Mutating a minibinder against a tail assembly chaperone

The target is a tail assembly chaperone from Xanthomonadaceae, or possibly one domain of it.

Target sequence: MARIKLLKTRTVVRPCELTQFDEDGKAHQFKVRIRFVVISREQWEAMTNSDDDRLLYDVVVDRIEDEIEGDDGSVLTPEDAKAAIRGDLSLTAQVVDHFMELNFGAAAKNARRSRAR

Starting binder sequence: KKKKKRRFRRRLIREILFYAFQVIQLLRIIKENGGGEDAEELLEEMEEFMDYVKEYDKKIENGEDEDVDFDEDELEELLEFLIDLKDELTDNQ

Backbone model:
């Protein structure tokens, strides 16, 4: 009897501190809970192939779990919130950084250290 | 001594792969947004670089690193270049 389902895909919700820059160039930090799809080493290696043109953000960001206001003050749907973040290169890069830290652990620490060298 | 140096080199290569991949992701977004011939050319160069580094990582993993393509200083310079490139791509909005 197979009552236990082997999870082929797992998601994890992480609070992510993101930085957004206003029109004057000032940094504003906020926290948002993001549901990420955890990927295996095999899945990672597949995405690093030159024939694979998938965007990591599209694969690993399942849902933005907090309400986000658009530029006009309206509350975005989760799908629109995901798209709005994707449209900002800095926010997308930061979200991917959070995913890499979650999934692989080490890269963000080394980035800070290498500049101090 | 040799095993310690190999582990350190592999750590640097893994970081290079992570940052190279992130640069590729940013360039793909820039391309989607009409980023022009410079972004497309850099994306192709980054994809070829990524393939090369993946093959180099496999050689080291298999213990086939008698022909060292990059010394530690070169790997650190590559990593710093990729970190700077990532920052430039996100900060030049």
């Amino acid at each position: 009897m197979a009552r236990i389902k082997l999870l082929k895909t797992r998601t994890v919700v992480r609070p992510c501190e993101l930085t957004q820059f206003d029109e004057d160039g000032k940094a504003h930090q906020f926290k948002v809970r993001i549901r990420f799809v955890v990927i295996s080493r095999e899945q990672w290696e597949a995405m690093t192939n030159s024939d694979d043109d998938r965007l990591l953000y599209d694969v690993v960001v399942d849902r933005i779990e907090d309400e986000i206001e658009g530029d006009d003050g309206s509350v975005l749907t989760p799908e629109d919130a995901k798209a709005a973040i994707r449209g900002d290169l800095s926010l997308t890069a930061q979200v991917v950084d959070h995913f890499m830290e979650l999934n692989f652990g080490a890269a963000a620490k080394n980035a800070r250290r290498s500049r101090a060298r | 001594k040799k095993k310690k140096k190999r582990r350190f080199r592999r750590r640097l290569i893994r970081e290079i792969l992570f940052y190279a991949f992130q640069v590729i992701q940013l360039l793909r977004i820039i391309k989607e947004n009409g980023g022009g011939e410079d972004a497309e050319e850099l994306l192709e160069e980054m994809e070829e670089f990524m393939d090369y580094v993946k093959e180099y990582d496999k050689k080291i993993e298999n213990g086939e690193d008698e022909d060292v393509d990059f010394d530690e200083d070169e790997l650190e310079e590559l990593l710093e270049f990729l970190i700077d490139l990532k920052d430039e791509l996100t900060d030049n909005q």

All structures and binding effects here are computed rather than measured, and may be mistaken.

If Leu26Ala/Glu32Ala/Asp87Gly is introduced, the predicted verdict for binding is severe impairment. In the starting binder, Leu26 rests against target Ala93, while Glu32 and Asp87 form salt bridges with target Arg86 and Arg115. The mutant cannot be placed reliably on the target. Shortening these side chains removes nonpolar surface and complementary charge, and glycine may also loosen the third helix, but the damage cannot be assigned to any one mutation. The starting binder remains the working design.

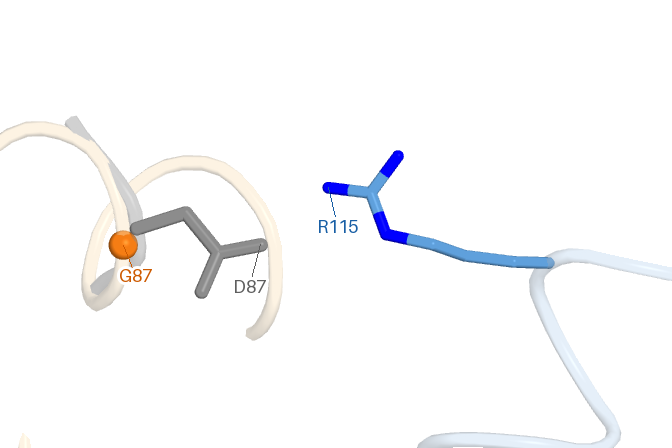
Asp87Gly near target Arg115, with the mutant laid onto the earlier pose, the old side chain in gray, the new residue in orange and the target in blue. Only one of the repeated predictions is pictured each time, with dashes for its possible hydrogen bonds; the text goes by what most predictions agree on, which may be fewer bonds.

Gln93Asn, compared with the working design, is predicted to roughly preserve affinity for the target. Neither amide makes a lasting target contact from this position at the binder's end. Elsewhere, binder Asp87 loses its salt bridge to target Arg115, which suggests that this pairing is dispensable. The mutation is not kept.

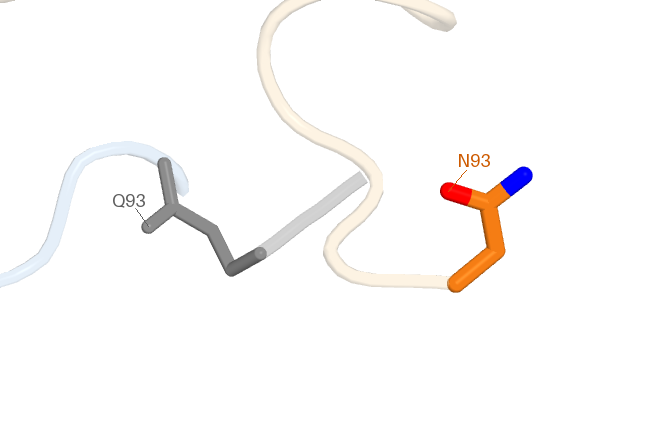
Gln93Asn, with the old binder laid onto the new pose and no target residue near enough to draw.

When you put Arg28Leu/Ile29Leu/Glu47Lys into the binder, predicted affinity rises. On the first helix, Leu28 gives up arginine's hydrogen bonds to the backbone of target Asp52 and Arg54 but still lies against Asp53 and Leu55. Leu29 meets target Leu55, Leu89 and Thr92, as isoleucine does. On the second helix, Glu47 only grazes target Ser50, whereas Lys47 packs against it, hydrogen bonds to its backbone and forms a salt bridge with target Asp53.

Reversing the charge beside that aspartate is a plausible source of the gain, though it is not tested alone. The binder also shifts, losing contacts with target Ala107, Ala111 and the backbone of Thr48. This mutant becomes the working design.

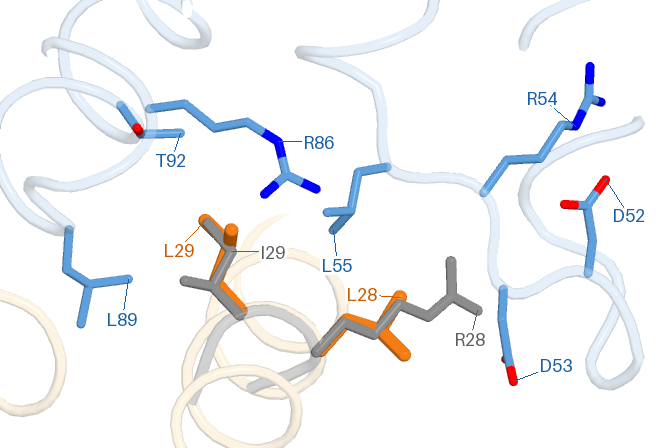
Arg28Leu and Ile29Leu among target residues including Asp53, Leu55, Leu89 and Thr92.

For Met50Ile, the computed call is worse binding. Met50, on the second helix, lies against target Thr48, which isoleucine hardly reaches. The shorter, branched side chain probably spans the gap less well, and a regained hydrogen bond from binder Lys54 to the Thr48 backbone does not compensate. Methionine stays.

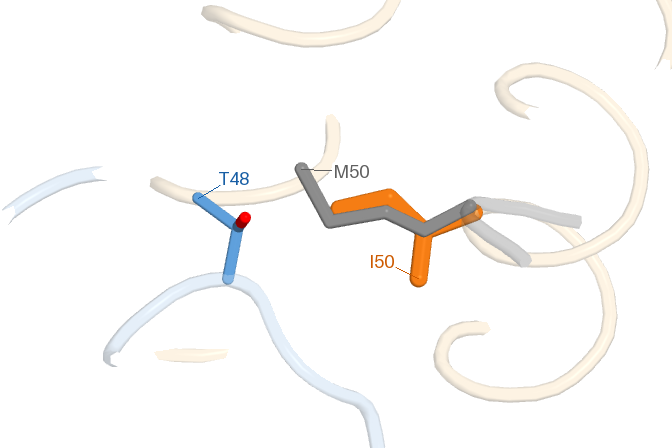
Met50Ile beside target Thr48.

Leu28Arg/Asp51Met/Gln93Phe yields a binder that is predicted to grip the target far less firmly than the working design. Arg28 recovers its backbone hydrogen bonds to target Asp52 and Arg54 but no longer covers Leu55. Met51 replaces a hydrogen bond to target Ser50 with simple packing. Phe93 touches target Leu89 and Ser90 but lacks the hydrogen bonds that Gln93 makes, in the current pose, to target Asp88 and the Leu89 backbone.

Binder Leu26 and Ile30 also come away from target Leu89, and Lys47 loses its bond to the target's Ser50 backbone. The cost may therefore be spread across the interface, and all three mutations are dropped.

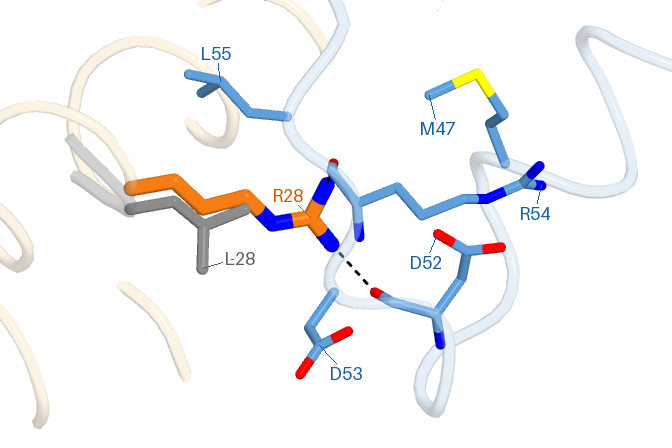
Leu28Arg with target Met47, Asp52, Asp53, Arg54 and Leu55.

Let's talk about Arg11Glu/Leu79Phe/Ile83Val. It leaves predicted binding about the same. Glu11 removes a positive charge from beside target Lys109 but also loses the packing there, so the effects may cancel. On the third helix, Phe79 just brushes target Ser114, while Leu79 and both residues at 83 have no stable partner. The working design is unchanged.

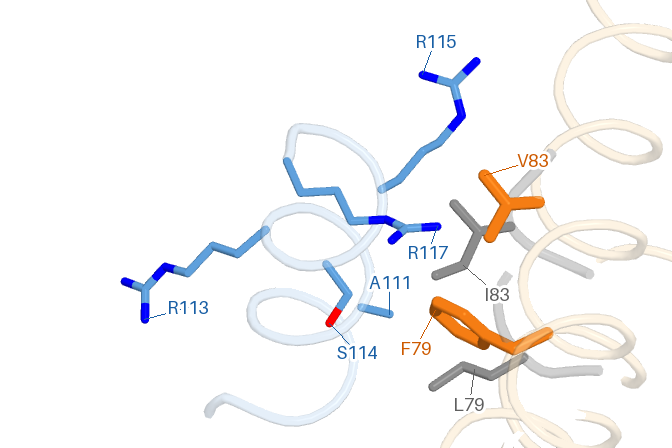
Leu79Phe and Ile83Val with target Ala111, Arg113, Ser114, Arg115 and Arg117.

If Gln22Lys is introduced, the predicted verdict is improvement. Gln22, on the first helix, makes only glancing contact with target Asp97. Lysine forms a salt bridge with it and lies against target Met100, while binder Phe18 and Phe21 gain packing with target Ala108 and Met100, respectively. Lysine seems to suit this spot because it offers a charged tip to the acid and a hydrocarbon stem to the methionine. The mutation joins the working design.

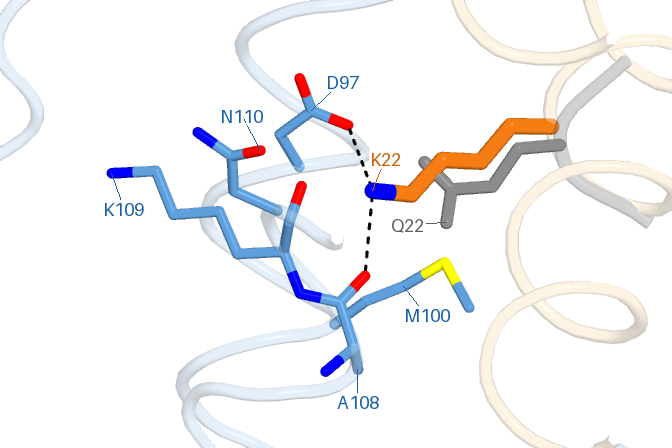
Gln22Lys with target Asp97, Met100, Ala108, Lys109 and Asn110.

Asn33Gln, compared with the working design, is expected to leave affinity much as it is. Asn33 has no regular partner, and the longer glutamine only skims target Arg86, Gly87 and Leu89. Such light contact apparently adds little, and asparagine stays.

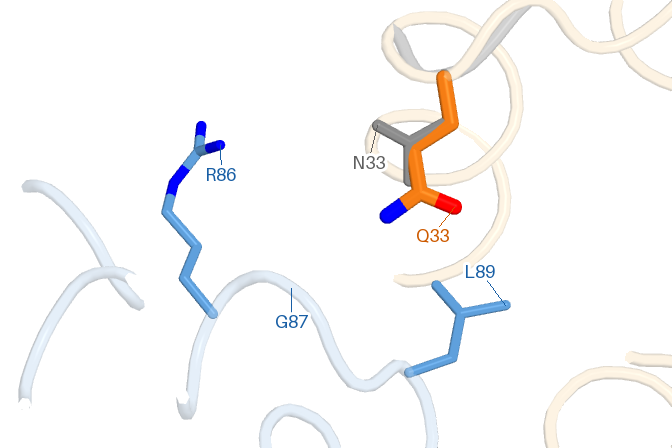
Asn33Gln near target Arg86, Gly87 and Leu89.

When you put Leu12Trp/Met50Phe/Lys54His into the binder, modelled affinity falls. Position 12 does not engage the target in either form, and Phe50 keeps methionine's contact with target Thr48. The clearest change is at 54, where lysine packs against Thr48 and hydrogen bonds to it and to target Asn49, while histidine scarcely reaches Thr48. Losing these bonds is a likely cause, although binder Phe21 also leaves target Met47 and Leu26 gains target Ala93. The mutant is set aside.

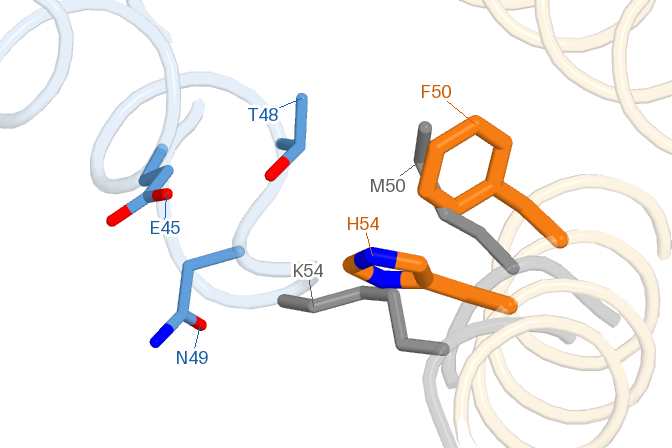
Lys54His and Met50Phe with target Glu45, Thr48 and Asn49.

Lys22Arg/Lys54Tyr/Gln93Ala yields a binder with a much weaker predicted grip than the working design. Arg22 retains the salt bridge to target Asp97 and the packing with Met100, and Ala93 still touches target Leu89. Tyr54, however, abandons target Thr48 and Asn49 for faint contact with Glu45. Elsewhere, binder Gln25 loses target Leu55 and Leu26 gains target Ala93. Suspicion again falls on replacing Lys54, whose flexible reach a rigid ring may not reproduce. None of these mutations is kept.

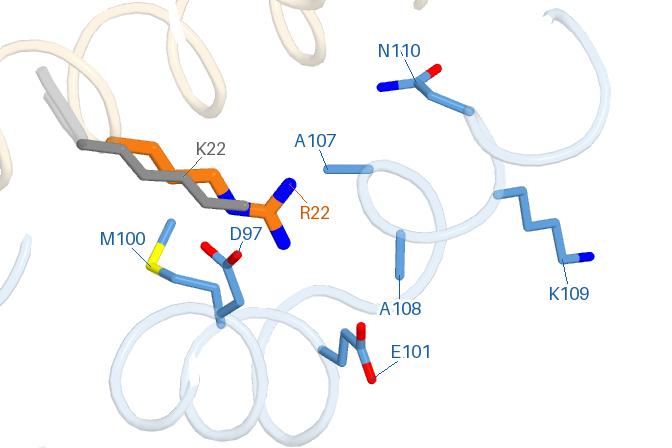
Lys22Arg with target residues including Asp97, Met100 and Glu101.

Let's talk about Glu77Asp. It makes no real difference to predicted binding. This third-helix position has no persistent target contact with either acid, and the charge is conserved. Glu77 stays.

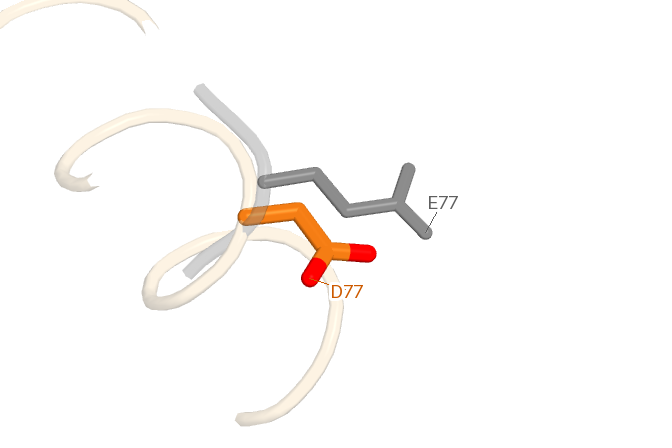
Glu77Asp, with no target residue close enough to show.

If Glu15Lys is introduced, the computed verdict is essentially no change. Glu15, on the first helix, rests against target Ala111, whereas lysine only brushes target Asn110. Neither forms a salt bridge, which may be why the charge reversal matters so little. The working design keeps glutamate.

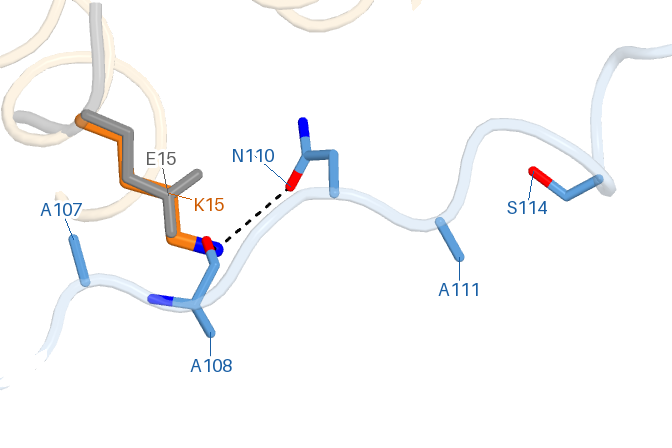
Glu15Lys near target Ala107, Ala108, Asn110, Ala111 and Ser114.

Leu26Gln/Asp57Arg/Lys86Arg, compared with the working design, is predicted to enhance affinity. Gln26 exchanges leucine's packing against target Leu89 for a hydrogen bond to that residue's backbone. On the second helix, Asp57 has no steady partner, but Arg57 forms a salt bridge with target Glu45. On the third, binder Arg86 preserves lysine's salt bridge to target Asp97 and adds packing and a backbone hydrogen bond at Ala93.

These additions appear to outweigh the packing lost between binder Phe18, Lys54 and Gln93 and target Ala108, Thr48 and Leu89, respectively. No mutation can be credited alone, and all three enter the working design.

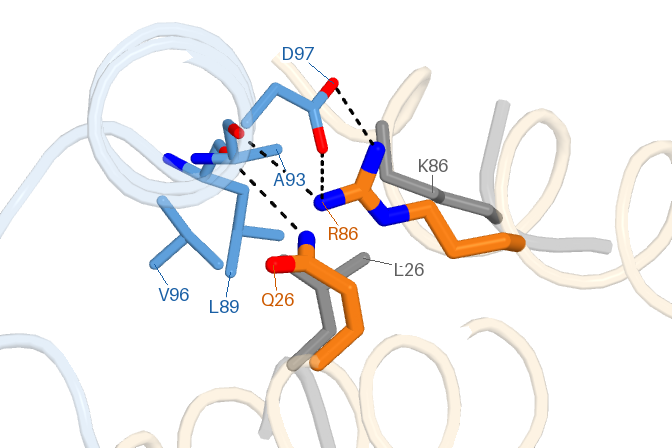
Lys86Arg and Leu26Gln with target Leu89, Ala93, Val96 and Asp97.

When you put Tyr19Gln into the binder, predicted affinity holds. Tyr19, on the first helix, only grazes target Lys109, and glutamine makes no lasting contact. The ring seems to contribute little in this pose, but removing it brings no gain, so it stays.

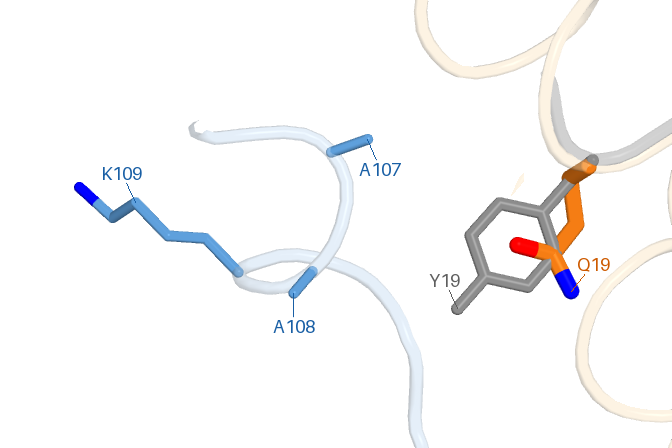
Tyr19Gln near target Ala107, Ala108 and Lys109.

For Asp51Ser, the predicted call is no appreciable difference. Serine loses aspartate's hydrogen bond to target Ser50 and barely reaches it, while binder Lys54 regains packing against target Thr48. Either the bond is worth little or the new packing offsets its loss. Asp51 is retained.

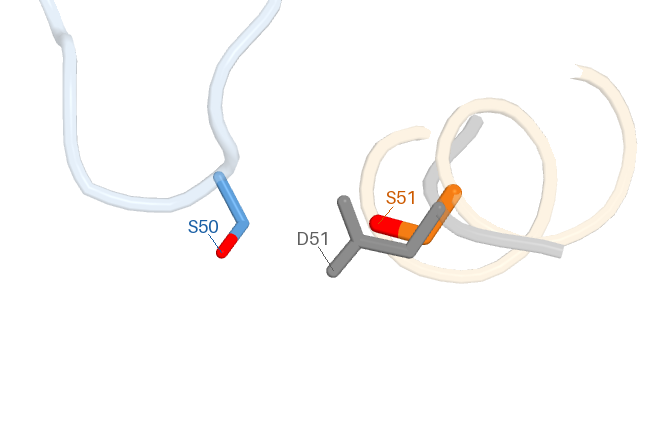
Asp51Ser beside target Ser50.

Lys47Asn/Lys54Asn/Glu80Gln yields a binder expected to hold the target far less firmly than the working design. Before mutation, Lys47 engages target Ser50 and Asp53, Lys54 hydrogen bonds to target Thr48 and Asn49, and Glu80 merely skims target Arg112. The mutant has no dependable bound arrangement, so its contacts cannot be read. The lysines are the likelier loss, since asparagine has neither their reach nor their charge. The mutant is discarded.

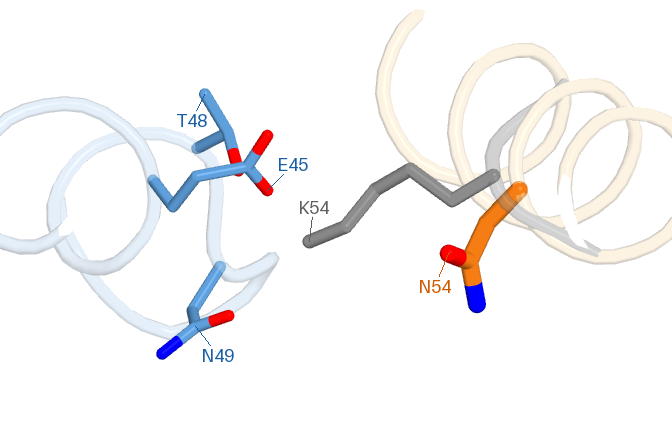
Lys54Asn, with the mutant laid onto the earlier pose, near target Glu45, Thr48 and Asn49.

Let's talk about Lys1Ser/Phe21Tyr/Glu80Asp. It hardly changes predicted binding. Position 1 has no stable target contact either way, and Tyr21 sits against target Trp44, Met47, Thr48 and Leu56 just as phenylalanine does. Asp80 trades a slight touch on target Arg112 for a salt bridge with Arg115, which also gains a hydrogen bond from the backbone of binder Glu76. Binder Gln25 meanwhile loses its packing with target Leu55, perhaps cancelling any benefit. These mutations are not adopted.

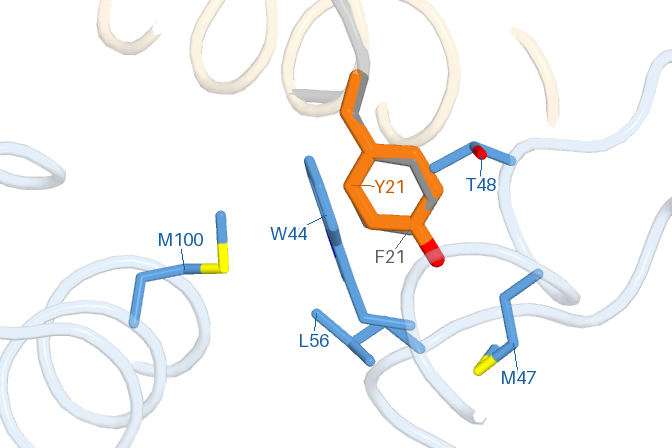
Phe21Tyr with target Trp44, Met47, Thr48, Leu56 and Met100.

The best design overall carries Gln22Lys/Leu26Gln/Arg28Leu/Ile29Leu/Glu47Lys/Asp57Arg/Lys86Arg. It is predicted to bind far better than the starting binder, and its interface is modelled with confidence.

Final sequence: KKKKKRRFRRRLIREILFYAFKVIQQLLLIKENGGGEDAEELLEEMKEFMDYVKEYRKKIENGEDEDVDFDEDELEELLEFLIDLRDELTDNQ

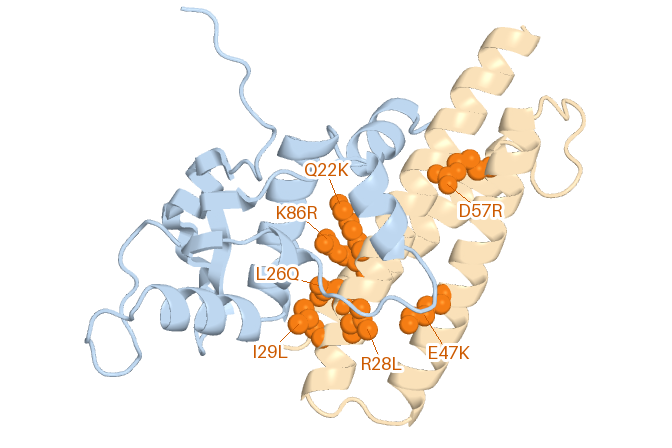
The final complex, with the target in pale blue, the binder in pale orange and side chains that differ from the start as orange spheres.

The predictions favor a binder whose first helix supplies a largely nonpolar center. Phe18 covers target Trp44, Met100 and Phe104, and an aromatic ring at 21, either phenylalanine or tyrosine, meets target Trp44, Met47, Thr48 and Leu56. Aliphatic side chains at 28, 29 and 30 cover the patch around target Leu55 and Leu89, while glutamines at 25 and 26 hydrogen bond to the target's backbone.

Around this center, the predictions favor long, positive side chains facing the target's acids. Lys22 opposite target Asp97 has the cleanest support, since it helps on its own. Binder Lys47, Arg57 and Arg86, facing target Asp53, Glu45 and Asp97, are supported only in combinations. Lys54 and Met50 suit the surface around target Thr48. Binder Glu32 and Asp84 pair with target Arg86 and Arg112, though their individual worth is untested.

The predictions argue against isoleucine at 50, against trimming 26, 32 and 87 together, and against combining Arg28 with bulky nonpolar residues at 51 and 93. Replacing Lys54 also looks risky: every mutant lacking it fares worse, although each carries other mutations too. Little is gained at marginal positions such as 15, 19, 33 and 77, so the favored changes are those that reach a nearby target acid or backbone group while leaving the central packing in place.